Changing a minibinder against PP6R2

The target was a sequence from PP6R2, a regulatory subunit of protein phosphatase 6. All structures and binding effects here were computed, and no binder was made or assayed.

Target sequence: MFWKFDLNTTSHVDKLLDKEDVTLHELMDEDDILQECKAQNRKLLDFLCQQHCMEELVNLITHEPPVDMDEKVHVIFSMCCICKTCCFR

Starting binder: PDVALRLINILLKAFADGEEERELLRRARRAIEEGDPEALRELIDHVSEEAEREARRERNRRRRLRLRVIVDILKAALAAIARRQNQ

The two are predicted to dock like this:
Amino acid sequence: MFWKFDLNTTSHVDKLLDKEDVTLHELMDEDDILQECKAQNRKLLDFLCQQHCMEELVNLITHEPPVDMDEKVHVIFSMCCICKTCCFR
Amino acid sequence: PDVALRLINILLKAFADGEEERELLRRARRAIEEGDPEALRELIDHVSEEAEREARRERNRRRRLRLRVIVDILKAALAAIARRQNQ
Repeated sequence: MFWKFDLNTTSHVDKLLDKEDVTLHELMDEDDILQECKAQNRKLLDFLCQQHCMEELVNLITHEPPVDMDEKVHVIFSMCCICKTCCFR
Repeated sequence: PDVALRLINILLKAFADGEEERELLRRARRAIEEGDPEALRELIDHVSEEAEREARRERNRRRRLRLRVIVDILKAALAAIARRQNQ
């Protein structure tokens, strides 16, 4: 291994996304979730933009998530909004 | 803009106990339905100022999060409208 952050290294988020039954809670528990959102991981954004995931994110905002979740919720929601409006389908 | 409208409707249900936030969402929905980028820009400025004010005061974490979510939707809707006008 030449560097710990080799571009060929699969993140824990990518491993979770390979599961067909991954949940939003599993993804939000990963420390890499913000890094992957900022990197515009396509599989991650596609999962997060599903209606049920958007509803879960909104519910977290409503129920006062833990303080360390404020940034995660904001970044995830912002990326979903950008992805859906800019990436059309 | 369909995604933005869908998100607004979800938020209106979720923010049932926040009348100020619901009013902001109704204003956002109206501006998006009318396709009025100037109204969206003005609303973005207004809500962003409120979100910054709340962040400095640190009095209401829930309100700060809700205001940031509203700003995100408004910015996405404005970008979508600009994109449609270029097509």

The 87-residue binder met a mostly helical surface with its first and fourth helices. From the first, Leu7 lay against the target's Phe77, and Ile10 and Leu11 against its Val58. From the fourth, Val69 and Ile73 also covered Phe77, Asp72 hydrogen-bonded to the target's His74, and Arg61 and Arg64 formed salt bridges with its Asp70. Each variant was built on the running best, initially this design, and compared with it.

1. The binder was changed by I10G + D72E, and predicted binding was impaired. No reliable pose emerged. Glycine removed the side chain that had covered the target's Glu55 and Val58, and it tends to destabilize helices, while glutamate lengthened the acid facing the target's His74. Either could have been responsible.

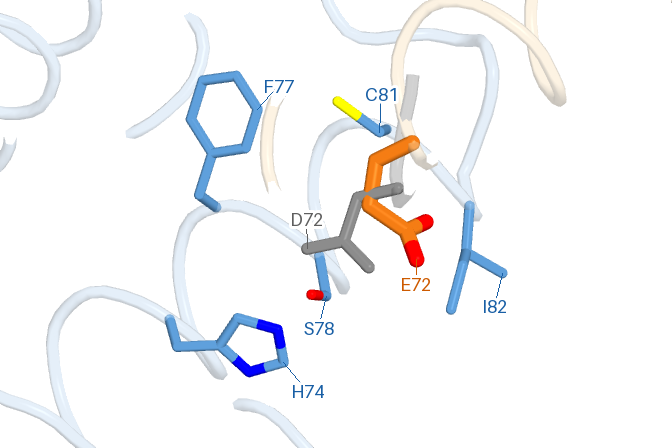
D72E near the target's His74 and Ser78, with the old side chain gray, the new one orange and target residues blue. Each close-up shows one of several predicted models, with close polar atoms joined by dashes; a bond that most other predictions lack is treated as absent in the text.

2. L11E + R61H + R62Q made the binder bind worse in the model, again without a dependable placement. Glutamate brought a charge to a position that had faced the target's hydrophobic Val58. Histidine, shorter than arginine and mostly neutral, was probably a poor substitute in the salt bridge to the target's Asp70.

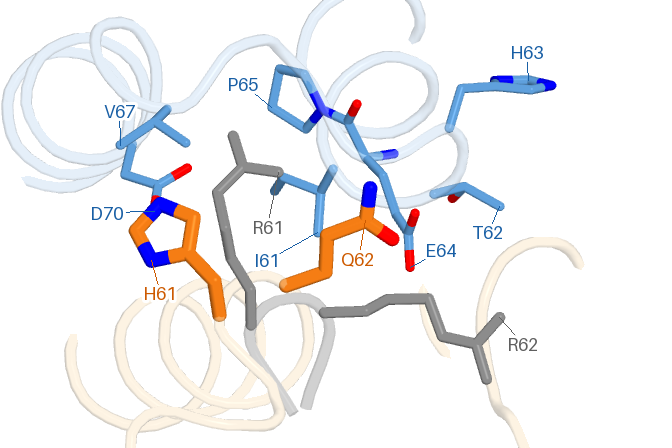
R61H + R62Q laid onto the earlier pose, near the target's Glu64, Pro65 and Asp70.

3. With L11K + L65K, the predicted result was a loss of binding. The leucines had rested on the target's Val58 and on its Pro65 and Asp70, respectively. The complex could not be modelled confidently, so any pairing of the binder's Lys65 with that aspartate remained speculative.

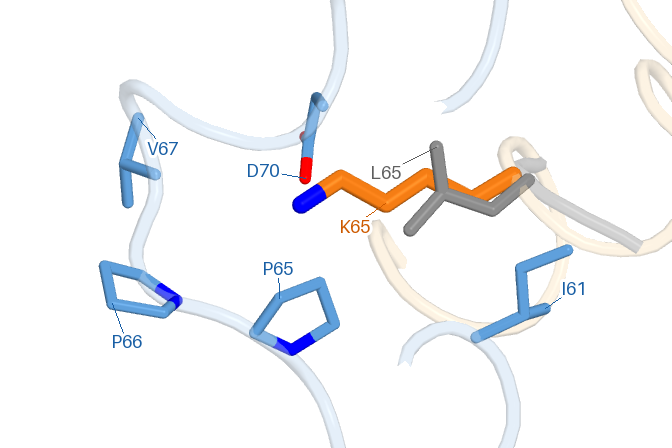
L65K laid onto the earlier pose, near the target's Pro65 and Asp70.

4. After L11Q + R61Q + I73V, computed binding weakened and the pose was again uncertain. The binder gave up a charge facing the target's Asp70 and some bulk facing its Phe77. Acidic, basic and neutral polar replacements for the binder's Leu11 had now all fared poorly, suggesting a need for hydrophobic packing, although none was tried alone.

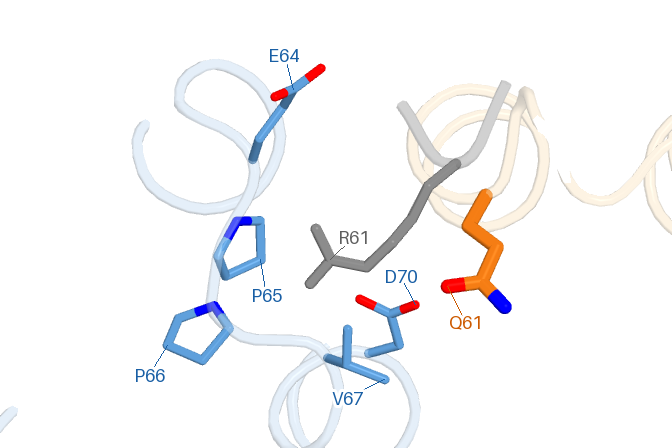
R61Q laid onto the earlier pose, near the target's Pro65, Val67 and Asp70.

5. A14K + A76G was predicted to make the binder bind better and became the running best. The new Lys14 only brushed the target's Asn59, Thr62 and His63, while Gly76 largely gave up alanine's packing on the target's Cys81 and Thr85. These contacts hardly explained the gain. Removing a methyl group may have let the helices settle differently, since the binder's Leu7 now also reached the target's Glu55 and Val58.

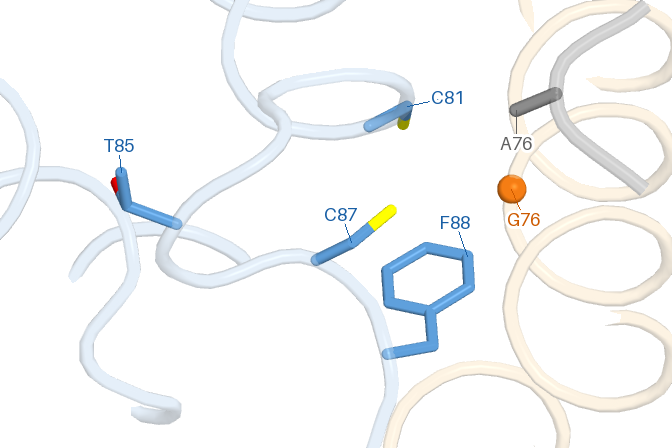
A76G beside the target's Cys81, Thr85 and Phe88.

6. Taking on L7F + R62V + A79M improved predicted binding, and all three changes were carried forward. The pose shifted. The binder's Phe7 kept leucine's contacts with the target's Met54, Val58 and Phe77 and added Leu57, Cys80 and Cys81, a hydrophobic hollow that plausibly suited the larger ring. Its Val62 lay against the target's His63 and Glu64, and its Met79 reached the target's Ile82, where alanine had made no lasting contact. The binder's Arg6 also gained a hydrogen bond to the target's Cys49 backbone. No single change could be credited.

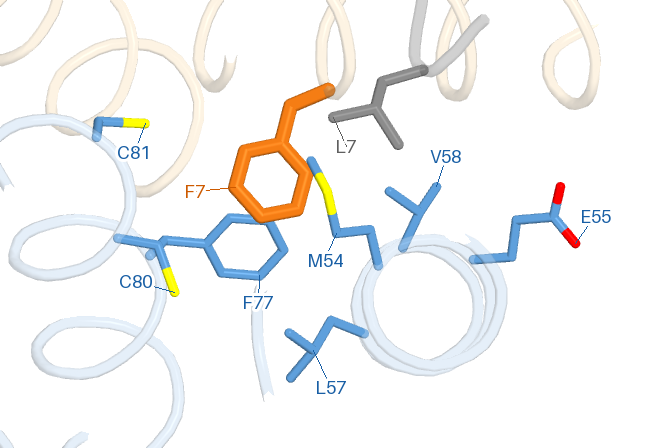
L7F among the target's Met54, Leu57, Phe77, Cys80 and Cys81.

7. The changes R6T + M79W impaired predicted binding. Threonine still touched the target's Met54 but lacked arginine's hydrogen bonds to Gln51 and the Cys49 backbone, probably because it was too short. Tryptophan covered the target's Ile82 as methionine had, finding no new partner.

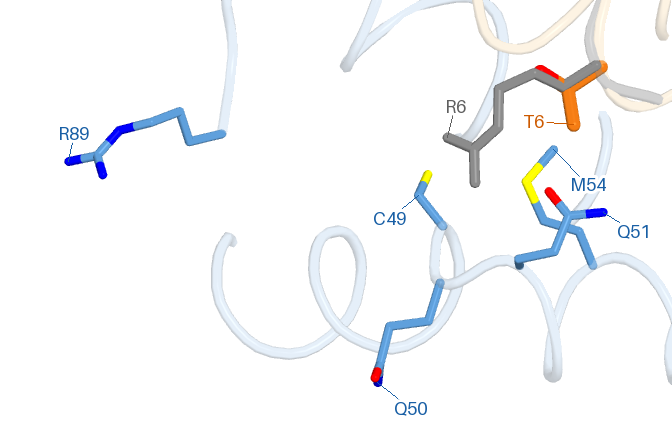
R6T near the target's Cys49, Gln51 and Met54.

8. R6Q + M79P left the binder binding worse in the model. Glutamine missed the same hydrogen bonds, supporting the inference that arginine's reach mattered. Proline lost the target's Ile82 and may have distorted the fourth helix, where the binder's Arg66 stopped bonding to the target's Ile61 backbone.

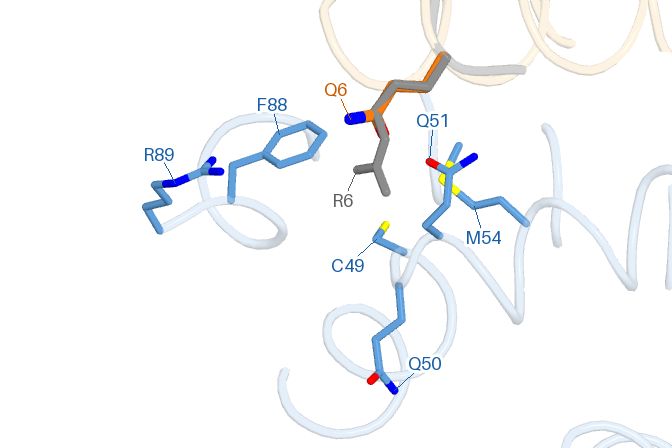
R6Q beside the target's Cys49, Gln51 and Met54.

9. With R6Q + V62L, the expected result was weaker binding. The binder's Gln6 again kept only the target's Met54. Leucine lay on the target's Ile61 and Thr62 instead of His63 and Glu64, and the binder's Arg66 again lost its backbone bond.

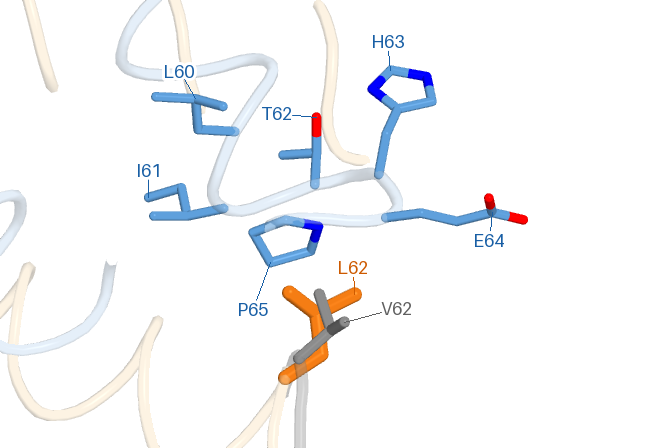
V62L near the target's Ile61, Thr62, His63 and Glu64.

10. The binder received I10V + V62P, and its modelled binding declined. Valine, one carbon smaller than isoleucine, kept the target's Glu55 and Val58 but lost Met54. Proline, awkward within a helix, merely grazed the target's Ile61, which also lost contacts with the binder's Leu11 and Arg66. A salt bridge from the binder's Arg64 to the target's Asp70 did not make up the difference.

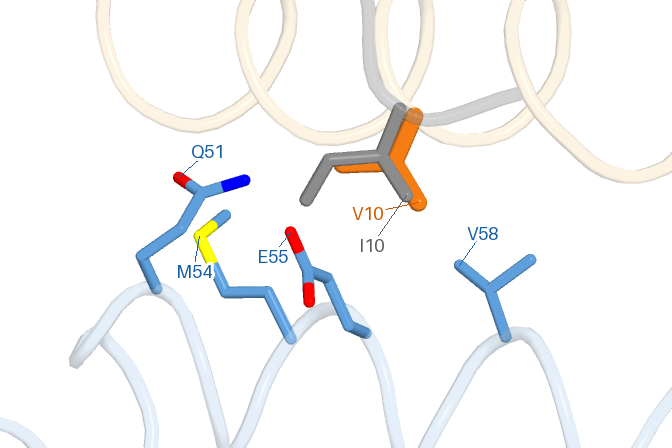
I10V near the target's Met54, Glu55 and Val58.

11. R66W + R83E was predicted to make the binder bind worse. The arginines had hydrogen-bonded to the target's backbone at Ile61 and Ile82, respectively, and neither replacement did so. Glutamate removed a positive charge from beside the target's Lys84 but hardly touched that lysine. The backbone bonds may have been worth more than relief from the repulsion.

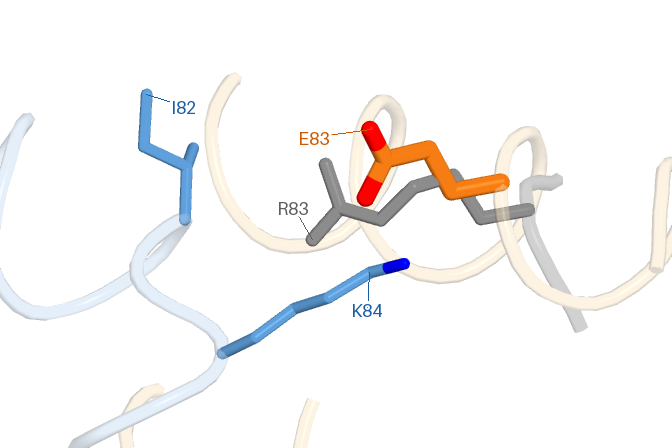
R83E beside the target's Ile82 and Lys84.

12. With F7Y + G76A, the result was a large predicted loss of binding. Tyrosine lost the target's Leu57, Val58 and Cys80, perhaps because its hydroxyl was unwelcome in the hollow. The restored alanine packed on the target's Cys81 and Ile82, yet the binder's Leu11 contact and Arg66 hydrogen bond at the target's Ile61 disappeared. The methyl group may have held the helices apart.

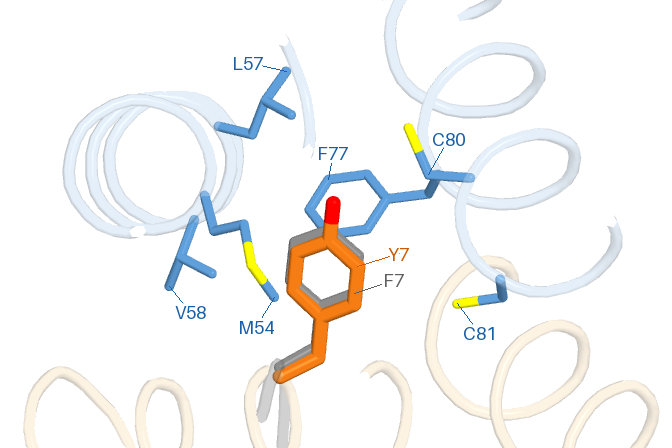
F7Y among the target's Met54, Leu57, Phe77 and Cys80.

13. The changes K14S + R61Y + L65N sharply impaired computed binding. The binder's Lys14 had by now packed on the target's Val58 and hydrogen-bonded to Asn59, and serine did neither. Tyrosine lost arginine's salt bridges to the target's Glu64 and Asp70 and its bond to the Pro65 backbone. Asparagine only skimmed the target's Ile61 and Asp70, where leucine had packed.

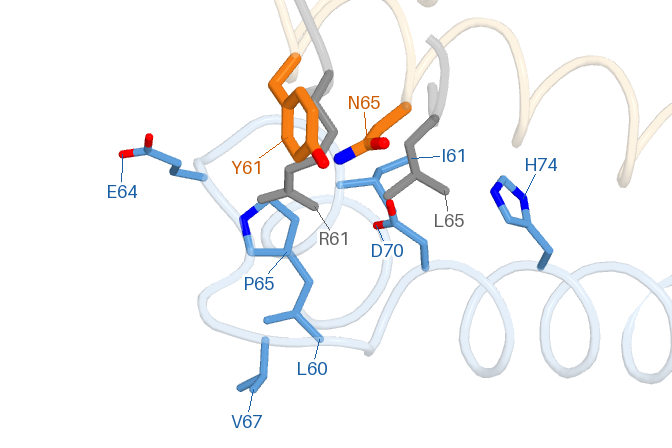
L65N + R61Y near the target's Ile61, Glu64, Pro65 and Asp70.

14. A4P + D72A made the binder bind far better in the model and became the running best. Proline, usually tolerated near the start of a helix, packed on the target's Cys81, which alanine had only brushed. The new Ala72 kept the target's Ser78 but gave up the hydrogen bond to His74. The binder's Arg68 took over that bond and formed a salt bridge with the target's Glu71. Removing the nearby acid may have freed this arginine, though the two changes were not separated.

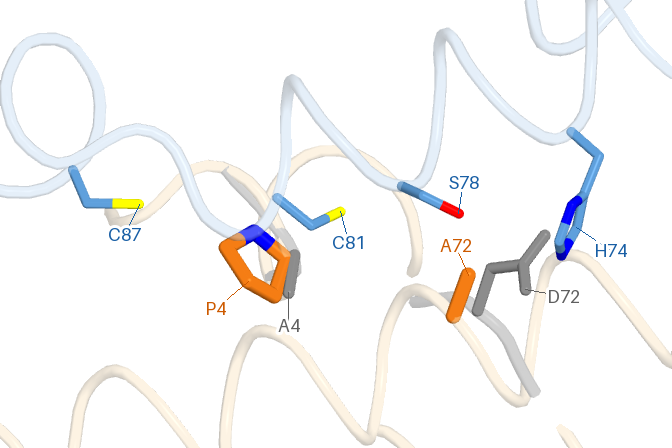
D72A + A4P near the target's His74, Ser78 and Cys81.

15. Taking on V3P + F7W + I10T brought a steep drop in predicted binding. Proline lost valine's packing on the target's Cys49, Cys80, Cys81 and Cys86, and the binder's Pro4 left Cys81. Threonine gained a hydrogen bond to the target's Gln51 but lost Met54. Tryptophan kept all of phenylalanine's partners, so the contacts did not implicate it.

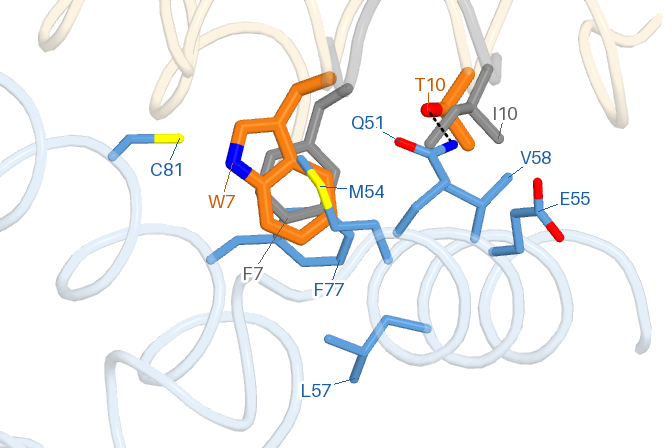
F7W + I10T near the target's Gln51, Met54, Phe77 and Cys81.

16. The binder was changed by F7R + L11A + V62T, and predicted binding fell heavily, with no trustworthy pose. Arginine put a charge at the position that had filled the hydrophobic hollow, and alanine shortened the side chain that had covered the target's Val58 and Ile61. Both were plausible causes, and threonine's share was unknown.

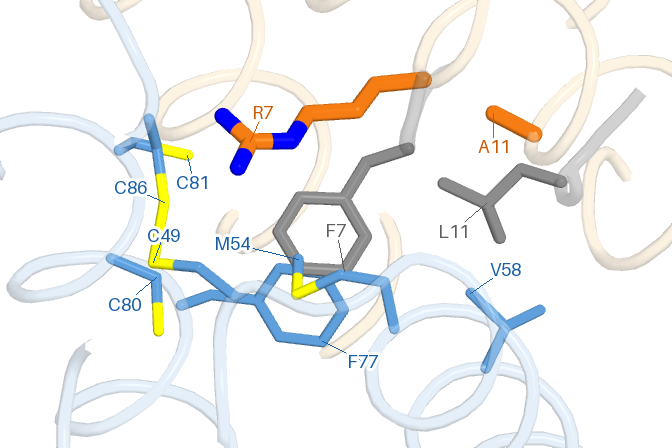
F7R + L11A near the target's Met54, Val58, Phe77 and Cys80.

17. F7Y + V62F was expected to make the binder bind worse. Tyrosine again lost the target's Leu57 and Cys80, although it picked up Val58. Phenylalanine spread across the target's Ile61 through Pro65, but the binder's Arg66 lost its backbone bond, as it had with leucine or proline at binder position 62. Broader contact did not ensure a better design.

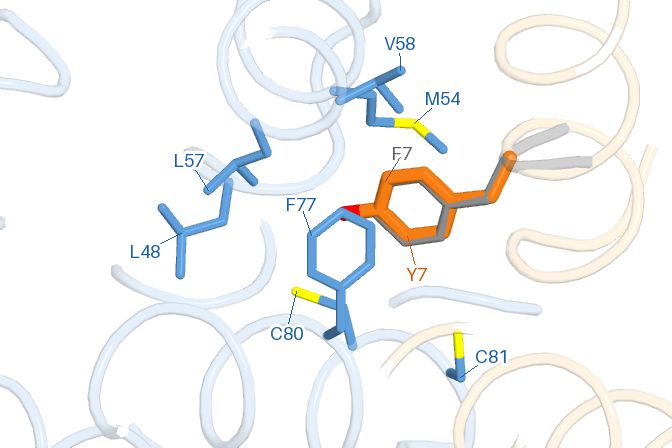
F7Y near the target's Leu57, Val58, Phe77 and Cys80.

18. With R66A + R83H, the predicted result was a severe loss of binding. The binder adopted a different pose, with its Ala66 on the target's Leu60 and its His83 making no lasting contact. The bonds to the target's Ile61 and Ile82 backbones were gone, again suggesting that these arginines helped position the fourth helix.

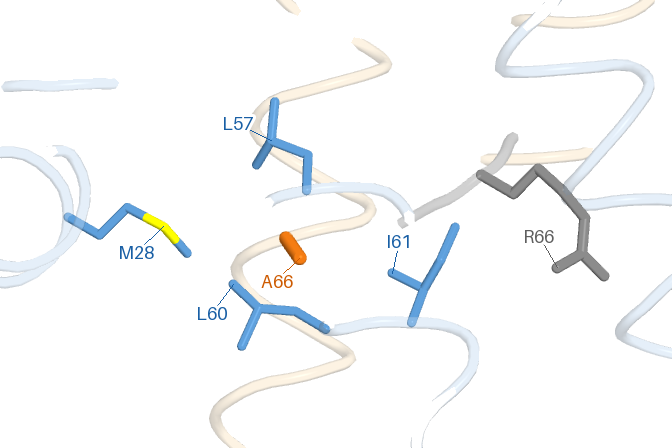
R66A with the old binder laid onto the new pose, near the target's Leu60 and Ile61.

The best design overall was variant 14, carrying A4P + L7F + A14K + R62V + D72A + A76G + A79M. It was predicted to bind far better than the starting design, with a confidently modelled interface.

Final binder: PDVPLRFINILLKKFADGEEERELLRRARRAIEEGDPEALRELIDHVSEEAEREARRERNRVRRLRLRVIVAILKGALMAIARRQNQ

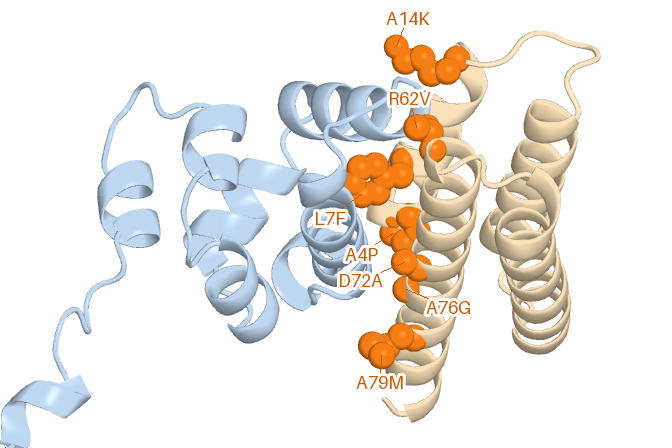
The whole final complex, with the target pale blue, the binder pale orange and side chains that differ from the start as orange spheres.

The predictions favored a hydrophobic center, with the binder's Phe7 in the hollow formed by the target's Met54, Leu57, Phe77, Cys80 and Cys81. Around it, the binder's Val3, Pro4 and Ile73 covered target cysteines, while its Ile10, Leu11, Leu65 and Val69 covered the stretch from the target's Met54 to Ile61. Compact residues were favored at binder positions 62, 72 and 76 (valine, alanine and glycine), with Met79 reaching the target's Ile82.

At the rim, the predictions favored long, basic side chains. The binder's Arg6, Arg66 and Arg83 bonded to the target's backbone, its Arg61 and Arg68 paired with the target's Asp70 and Glu71, and its Lys14 reached the target's Asn59. They argued against tyrosine or a charge at binder position 7, polar or smaller residues at 10, 11 and 65, proline within the fourth helix, and replacing the arginines at 6, 61, 66 and 83. Because every variant combined changes, these preferences remained inferences about individual positions.